# A nanobody against a dinitrogenase iron-molybdenum cofactor biosynthesis protein

Let us begin with a glutamate. It sat in a loop just past the end of a helix in our target, a dinitrogenase iron-molybdenum cofactor biosynthesis protein from Methanosarcinales, and the starting nanobody reached it from both CDR1 and CDR2. The structures and binding effects described here were all predicted by computation, not measured.

The target sequence: MKICATAESDNLDAAVAQHFGKSPYFIFVDSVTMEWEVVENPADRTEKGAGMQVAPILIERDVDLLITGKVGTNTSQILATAEIKVVQGVTGSVREALEEHKKMWTE

The starting nanobody: EVQLVESGGGLVQPGGSLRLSCAASGGDSSINSMGWFRQAPGKEREFVAAINVRLGLTAYADSVKGRFTISADNSKNTAYLQMNSLKPEDTAVYYCAKLGGGSSRDWGQGTLVTVSS

Predicted structure:
């Protein structure tokens, strides 16, 4: 399973970013190997609709699960269309969030 | 293993229309969550459109919204991309792919769309 978490900085100890499209960083994690990669958000984070610009990146990277604070309605529709599961309302560090939701990729 | 074959590309003038087809065969060939992507020369592959038949949802990149329409016909195991009001910047090789399910993606050869006067 390929996981994306929104992150306030470039490592797993970063806080989960609370707005999907305006996240400074995205951390991509392979749930089998637990290898991870950080990508700086390429979208203009000051613009409205940033989530609409970012969601395709998750689709292109074959993401199965997104861990984040919240996702806008239009962006949520794009993710649902691509069968990307979304866990919203996540707080704490990316590392903690991965441990807390581990059952979603071990089932 | 499912196999996807793109067709319907060609040369068209700006403002013209084309309909692309994505035929699925083998494995689980039913159309549910499918996407269209495109790659212009010298650029990375980008998302164009997606459909989820079970959920009744469609999604489009901002650059094509209002001009392109994705659909599916499960009696033919085929997804379609209707492209209207074509522009030179739509010139690319177009690929279809099955989305979701945690699977690795096998890209086909694609179908070339050239929009030029």
């Amino acid at each position: 399973m390929k996981i994306c978490a929104t992150a306030e900085s470039d490592n797993l100890d970063a806080a989960v970013a609370q707005h999907f499209g305006k996240s400074p960083y995205f951390i991509f994690v392979d749930s089998v190997t637990m290898e991870w990669e950080v990508v700086e958000n390429p979208a203009d984070r000051t613009e409205k609709g940033a989530g609409m610009q970012v969601a395709p990146i998750l689709i292109e990277r074959d993401v199965d699960l997104l861990i984040t604070g919240k996702v806008g309605t239009n962006t949520s529709q794009i993710l649902a269309t691509a069968e990307i599961k979304v866990v919203q309302g996540v707080t704490g560090s990316v590392r903690e969030a991965l441990e807390e939701h581990k059952k979603m990729w071990t089932e | 293993e499912v196999q996807l074959v793109e067709s319907g590309g060609g040369l068209v003038q700006p403002g013209g229309s084309l309909r692309l087809s994505c035929a699925a065969s083998g494995g689980d060939s039913s159309i549910n969550s499918m996407g269209w992507f495109r790659q212009a020369p010298g650029k990375e592959r980008e998302f164009v459109a997606a459909i989820n038949v079970r959920l009744g949802l469609t999604a489009y990149a901002d650059s094509v919204k209002g001009r392109f329409t994705i659909s599916a016909d499960n009696s033919k195991n085929t997804a379609y991309l209707q492209m209207n009001s074509l522009k030179p910047e739509d010139t690319a090789v177009y690929y279809c792919a099955k989305l979701g399910g945690g699977s690795s993606r096998d890209w086909g050869q694609g179908t070339l769309v050239t929009v030029s006067s």

Numbering runs sequentially along each chain, without an antibody scheme, which makes our glutamate the target's Glu83. It formed a salt bridge with the binder's Arg54 and hydrogen bonds with the binder's Asn32 and Asn52. Nearby, CDR2 lay along the target helix bearing Gln77 and Thr81, while the framework's Phe37 and Phe47 covered the target's Ile59 on another helix. CDR3 faced an acidic target loop containing Asp62 and Asp64.

Each step made substitutions in the parent, meaning the best nanobody up to that point.

## CDR3, CDR2 and the acidic loops

The first step, G101W with G102S in CDR3, underperformed badly in silico. In the parent, Gly101 had grazed the target's Asp64 and Glu83, and the backbone of Gly102 had hydrogen-bonded to that aspartate. The variant could not be placed with confidence. Perhaps tryptophan was too bulky, or the loop needed a bend that glycine allows.

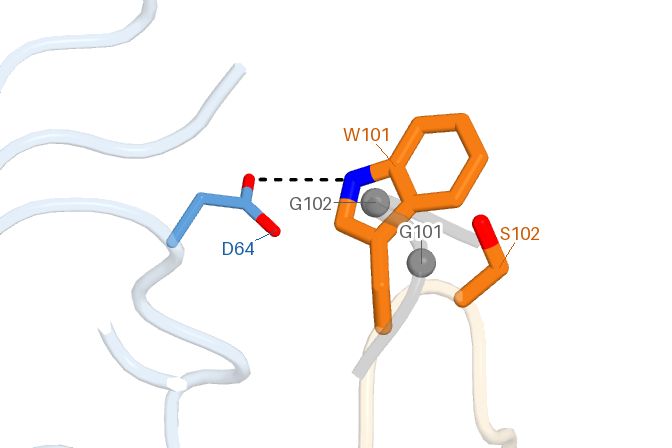
G101W and G102S beside the target's Asp64, with old side chains in gray, new ones in orange and target residues in blue. Only one of the repeated predictions is pictured each time, with dashes for its possible hydrogen bonds; some don't hold up in repeat predictions, and the text doesn't count them.

Next came R54G in CDR2 with G101Q and G102S, and the predicted result was about level with the parent. The binder lost its salt bridge to the target's Glu83 and its backbone hydrogen bond to Asp64, while the new glutamine and serine only brushed the surface. Neither bond seemed indispensable, but the starting design remained the parent.

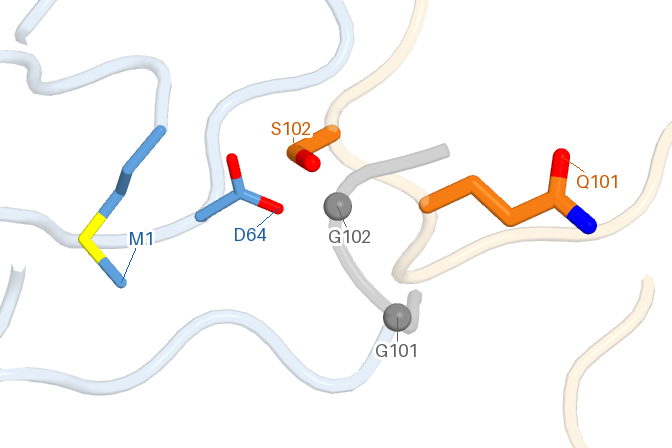
G102S and G101Q, shown with the target's Met1 and Asp64.

Pairing I51M in CDR2 with R105N in CDR3 was expected to hurt severely. The binder's Ile51 had scarcely reached the target's Thr81, whereas its Arg105 had formed a salt bridge with the target's Asp62. No reliable pose emerged. Asparagine is short and neutral, so the missing charge was a plausible cause, although the methionine may also have contributed.

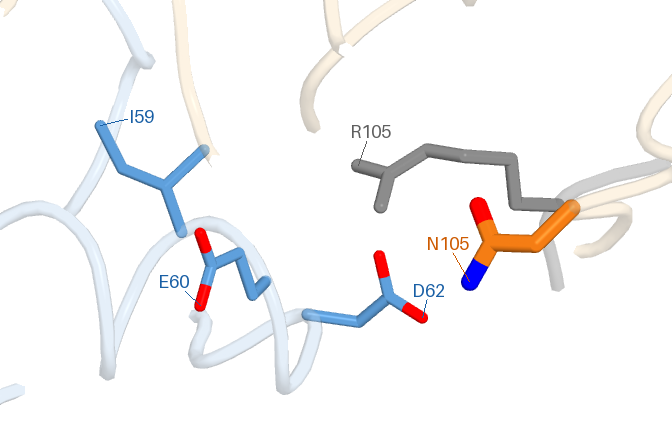
R105N laid onto the parent's pose, with the target's Ile59, Glu60 and Asp62.

R54K with G102N underperformed the parent in silico. Lysine kept the positive charge in CDR2 but did not keep the salt bridge to the target's Glu83. In CDR3, Asn102 merely skimmed the target's Asp62, and the backbone bond to Asp64 disappeared. The second step had lost the same bonds without penalty, so these losses alone did not explain the decline.

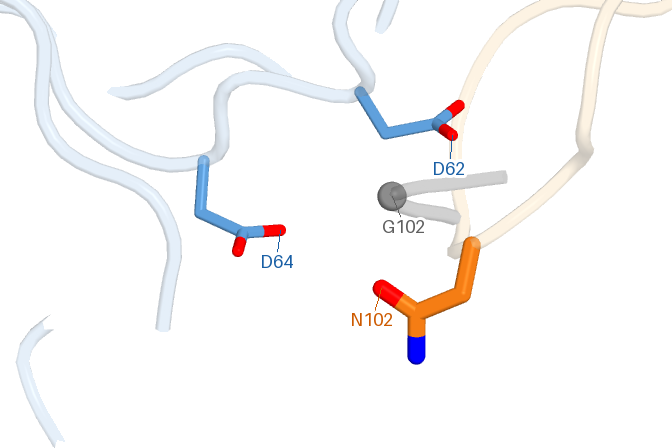
G102N near the target's Asp62 and Asp64, with the parent laid onto the new pose.

The combination of R54G, G102S and S104G outperformed the starting design in silico and became the parent. The contacts offered little explanation. The binder's Gly54 and Ser102 held nothing steadily, and its Gly104 made only glancing contact with the target's Asp62, where serine had had no steady partner. The binder's Asn52 even let go of the target's Glu83, as did its Leu57 of the target's Ala80. Compared with the second step, this one kept Gly101 and added Gly104, so a more flexible CDR3 may have been the advantage.

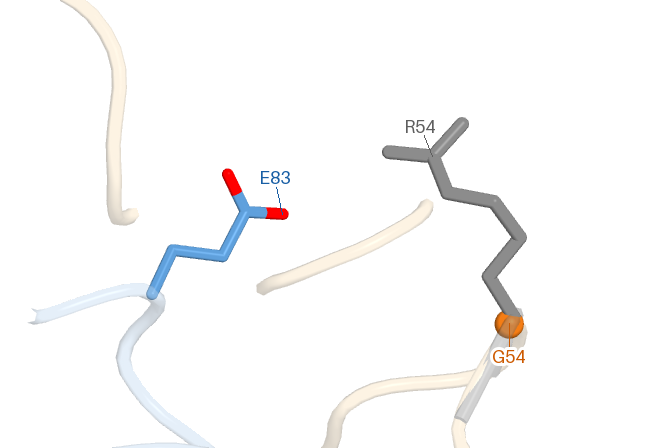
R54G, shown with the target's Glu83.

## The Thr81 helix and the Asp62 edge

On this new parent, L55G with R105Y was expected to hurt greatly. The binder's Leu55 had rested against the target's Ala80. Its Arg105 had lain along the target's Asp62, pairing with that charge and hydrogen-bonding to the backbone of the target's Ile59. Glycine offers no side chain for packing and tyrosine no positive charge, and either could explain why the variant found no convincing position.

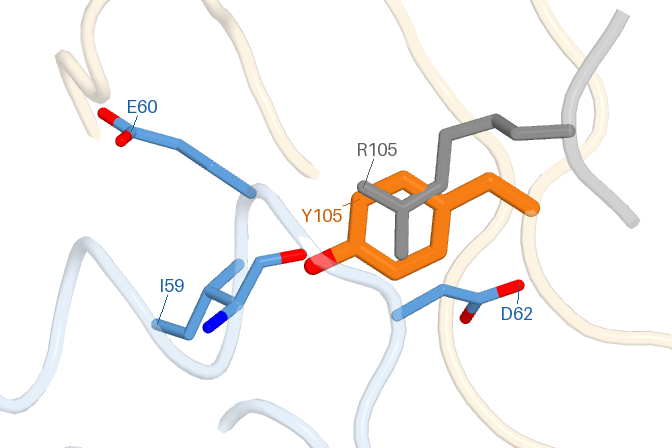
R105Y superimposed on the parent's pose, beside the target's Ile59, Glu60 and Asp62.

A step spanning the CDRs, S33D with I51V and G104S, underperformed by a wide margin in silico. The binder's Ser33 had hydrogen-bonded to the backbone of the target's Thr81 and pressed against Glu83, while the other two positions had been peripheral. The new pose was uncertain. An aspartate beside that glutamate would invite repulsion, but this step also took away the recently added CDR3 glycine.

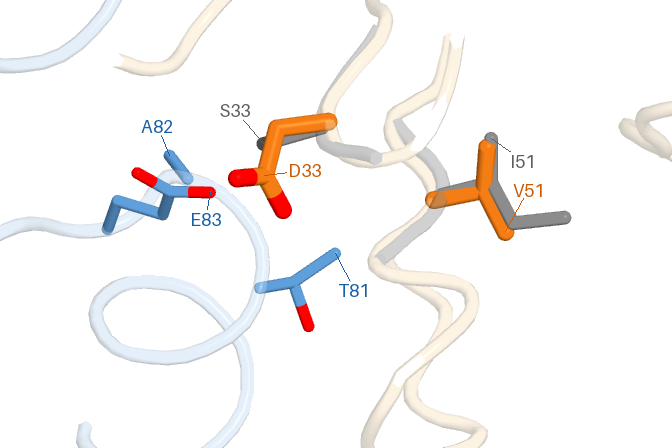
S33D and I51V laid onto the parent's pose, with the target's Thr81, Ala82 and Glu83.

Then L57T, S103G and R105D went in together and were expected to hurt substantially. The parent's Leu57 had packed against the target's Gln77 and Thr81, and its Ser103 had lacked a steady partner. With no dependable pose to inspect, the natural suspect was the binder's Asp105, which put a negative charge where arginine had paired with the target's Asp62.

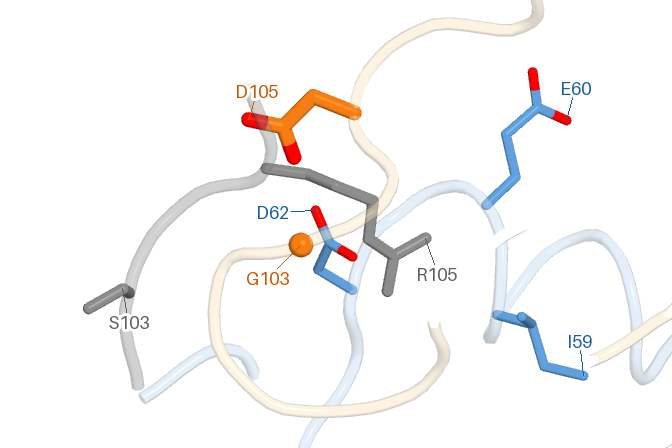
R105D and S103G, with the target's Ile59, Glu60 and Asp62.

G54R with L57T, both in CDR2, outperformed the parent in silico, and both were carried forward. The binder's Thr57 kept leucine's packing against the target's Gln77 and exchanged packing on Thr81 for a hydrogen bond. A small side chain with a hydroxyl plausibly suited this polar stretch of helix. The restored Arg54 found no lasting contact, so threonine seemed the likelier contributor, although neither substitution was tested alone.

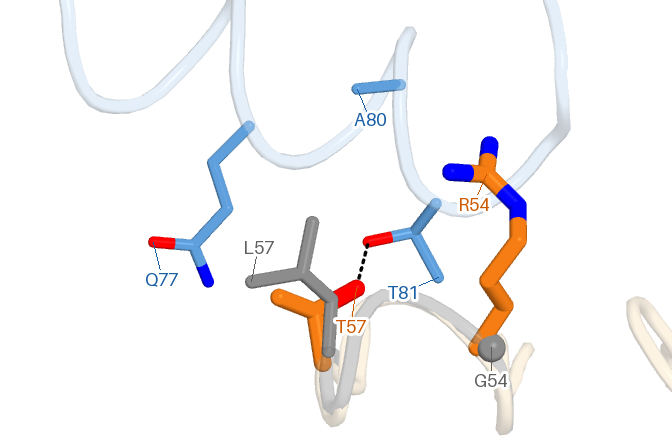
L57T and G54R, with the target's Gln77, Ala80 and Thr81.

## CDR3 and its neighbours around the target's Asp64 and Ala82

With G101S and R105Q, the design underperformed its new parent heavily in silico. The binder's Gly101 had only just reached the target's Asp64, while its Arg105 had still engaged the target's Asp62 and Ile59 backbone. The variant's placement was unresolved. Glutamine can donate hydrogen bonds but cannot form a salt bridge, and serine may have restricted the loop as well.

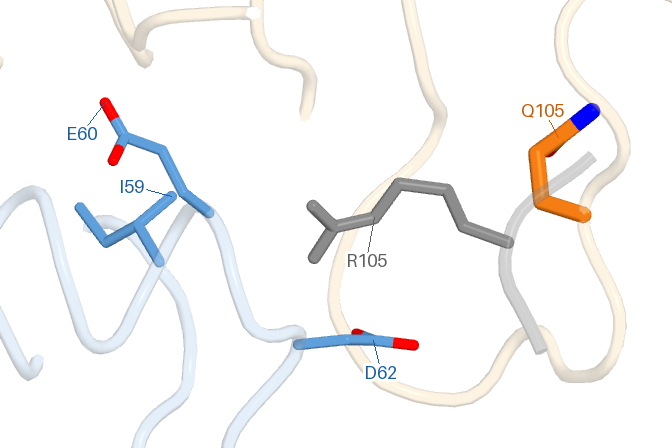
R105Q placed on the parent's pose, near the target's Ile59, Glu60 and Asp62.

G101F with G104R was expected to hurt. Where glycine had hardly touched, the binder's Phe101 packed against the target's Met1 and Asp64. Its Arg104, however, found no steady partner despite the acids nearby, and its Arg105 lost the hydrogen bond to the target's Ile59 backbone. Replacing both glycines may have distorted the loop enough to outweigh the added packing.

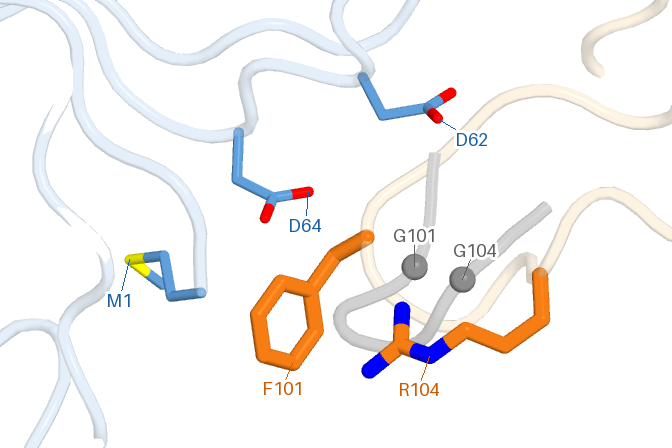
G101F and G104R, with the target's Met1, Asp62 and Asp64.

The next step combined L55R, T57L and L99F, and it underperformed sharply in silico. In the parent, Leu55 and Leu99 had covered the target's Ala80 and Ala82 respectively, and Thr57 had hydrogen-bonded to the target's Thr81. No trustworthy complex was obtained. Larger residues may have fitted poorly over the alanines, and leucine could not supply threonine's hydroxyl, but these effects could not be separated.

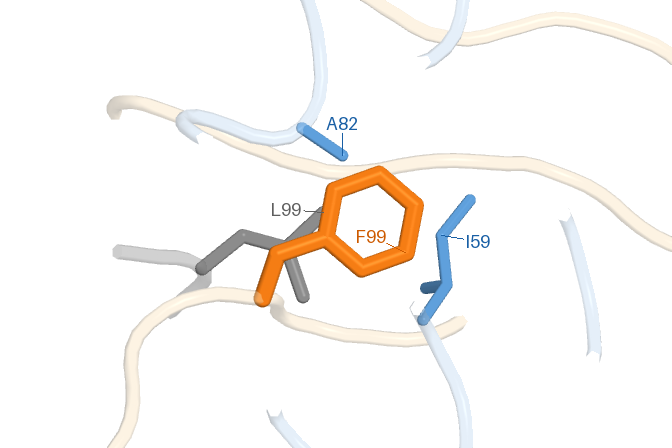
L99F, shown with the target's Ile59 and Ala82.

N52P in CDR2 with G100R in CDR3 was expected to hurt. Replacing a glycine that had made little contact, Arg100 formed salt bridges with the target's Asp62 and Asp64 and hydrogen bonds to the backbone of Val63 and Ala82. But the pose shifted, rearranging the framework contacts. The binder's Pro52 still lay against the target's Thr81, yet both it and the binder's Ser33 now lacked hydrogen bonds to that residue's backbone. Attractive new charge pairs apparently did not repay the disturbance at the helix end.

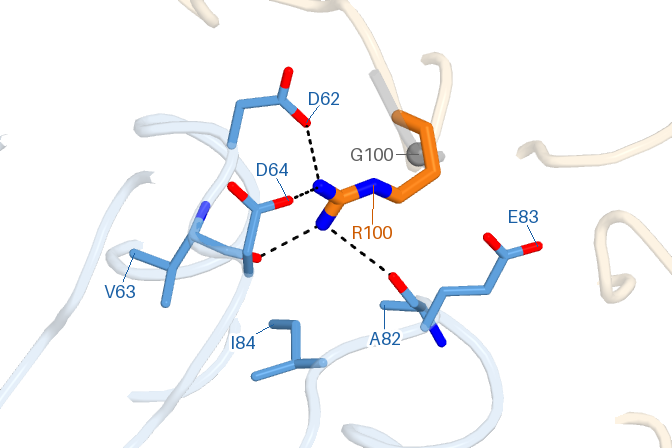
G100R among the target's Asp62, Val63, Asp64, Ala82, Glu83 and Ile84, with the parent laid onto the new pose.

## The flanks of CDR2 and the rim of the site

A59M with R105S underperformed drastically in silico. The binder's small Ala59 had fitted against the target's Ile78 and Thr81, where methionine may have lacked room. Serine, meanwhile, had neither the reach nor the charge that arginine had brought to the target's Asp62. Both explanations remained tentative, since the variant had no well-defined pose.

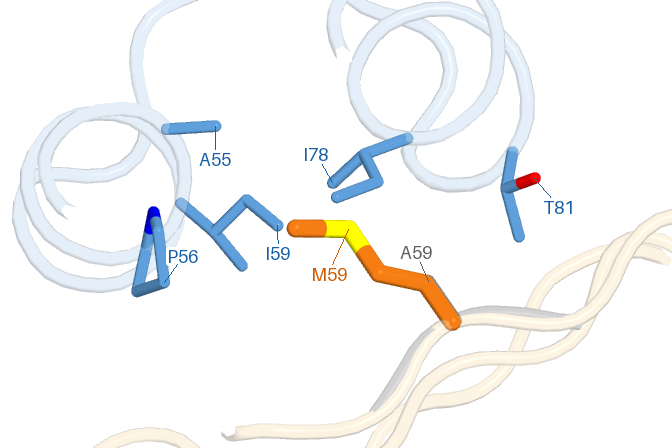
A59M laid onto the parent's pose, with the target's Ala55, Pro56, Ile59, Ile78 and Thr81.

I51V with S102Q was expected to make little difference, and the parent was kept. Valine grazed the target's Thr81 just as isoleucine had, while glutamine traded serine's faint contact with the target's Asp64 for an equally faint one with Met1. Both positions seemed peripheral enough to accept these changes.

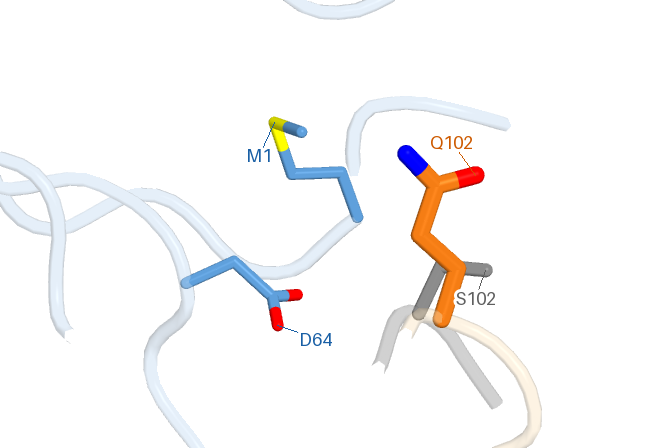
S102Q, shown with the target's Met1 and Asp64.

Together, N32G, T58Q and R105K underperformed the parent by a large margin in silico. The binder's Gly32 lost the hydrogen bond to the target's Glu83. Its Gln58 gained a backbone hydrogen bond to the target's Gln77, but its Thr57 stopped packing there. Lys105 preserved the salt bridge to the target's Asp62 and the bond to the Ile59 backbone, though not arginine's packing on the aspartate. Keeping the charge therefore did not protect this combination, and the cost could have arisen in any of the CDRs.

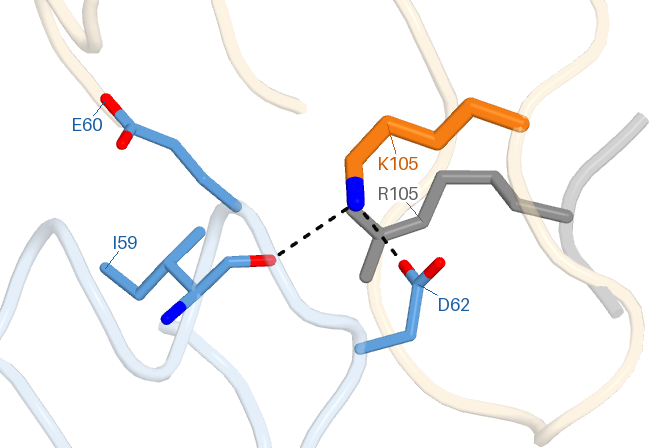
R105K, with the target's Ile59, Glu60 and Asp62.

## The whole interface

The best design came from the ninth step and far outperformed the start in silico, with a confidently predicted interface. It carried L57T, G102S and S104G, position 54 having returned to arginine.

Its sequence: EVQLVESGGGLVQPGGSLRLSCAASGGDSSINSMGWFRQAPGKEREFVAAINVRLGTTAYADSVKGRFTISADNSKNTAYLQMNSLKPEDTAVYYCAKLGGSSGRDWGQGTLVTVSS

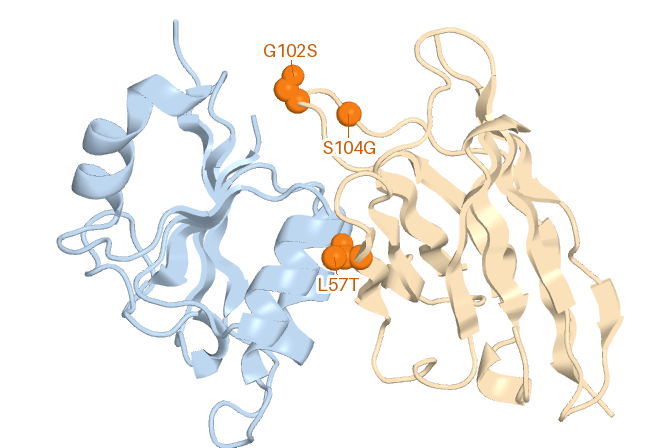
The final complex, with the target in pale blue, the binder in pale orange and side chains that differ from the start as orange spheres.

So what did this target want from a binder? The predictions favored a design with aromatic framework residues, Phe37 and Phe47, over the target's Ile59 and Glu60, although neither was varied. Around the target's Thr81 and Glu83, they favored compact hydrogen-bonding side chains: the binder's Asn32, Ser33, Asn52 and Thr57. Modest nonpolar residues completed that face, with the binder's Leu55, Ala59 and Leu99 against the target's Ala80, Ile78 and Ala82.

At the target's Asp62, the predictions favored the binder's Arg105, with glycines nearby at positions 100, 101 and 104. Every variant that replaced this arginine fared far worse, though always alongside other substitutions. With the same caution, the predictions argued against an acid at binder position 33, against extra bulk at 59 or 99, and against filling the CDR3 glycines with large side chains, even when doing so added contacts.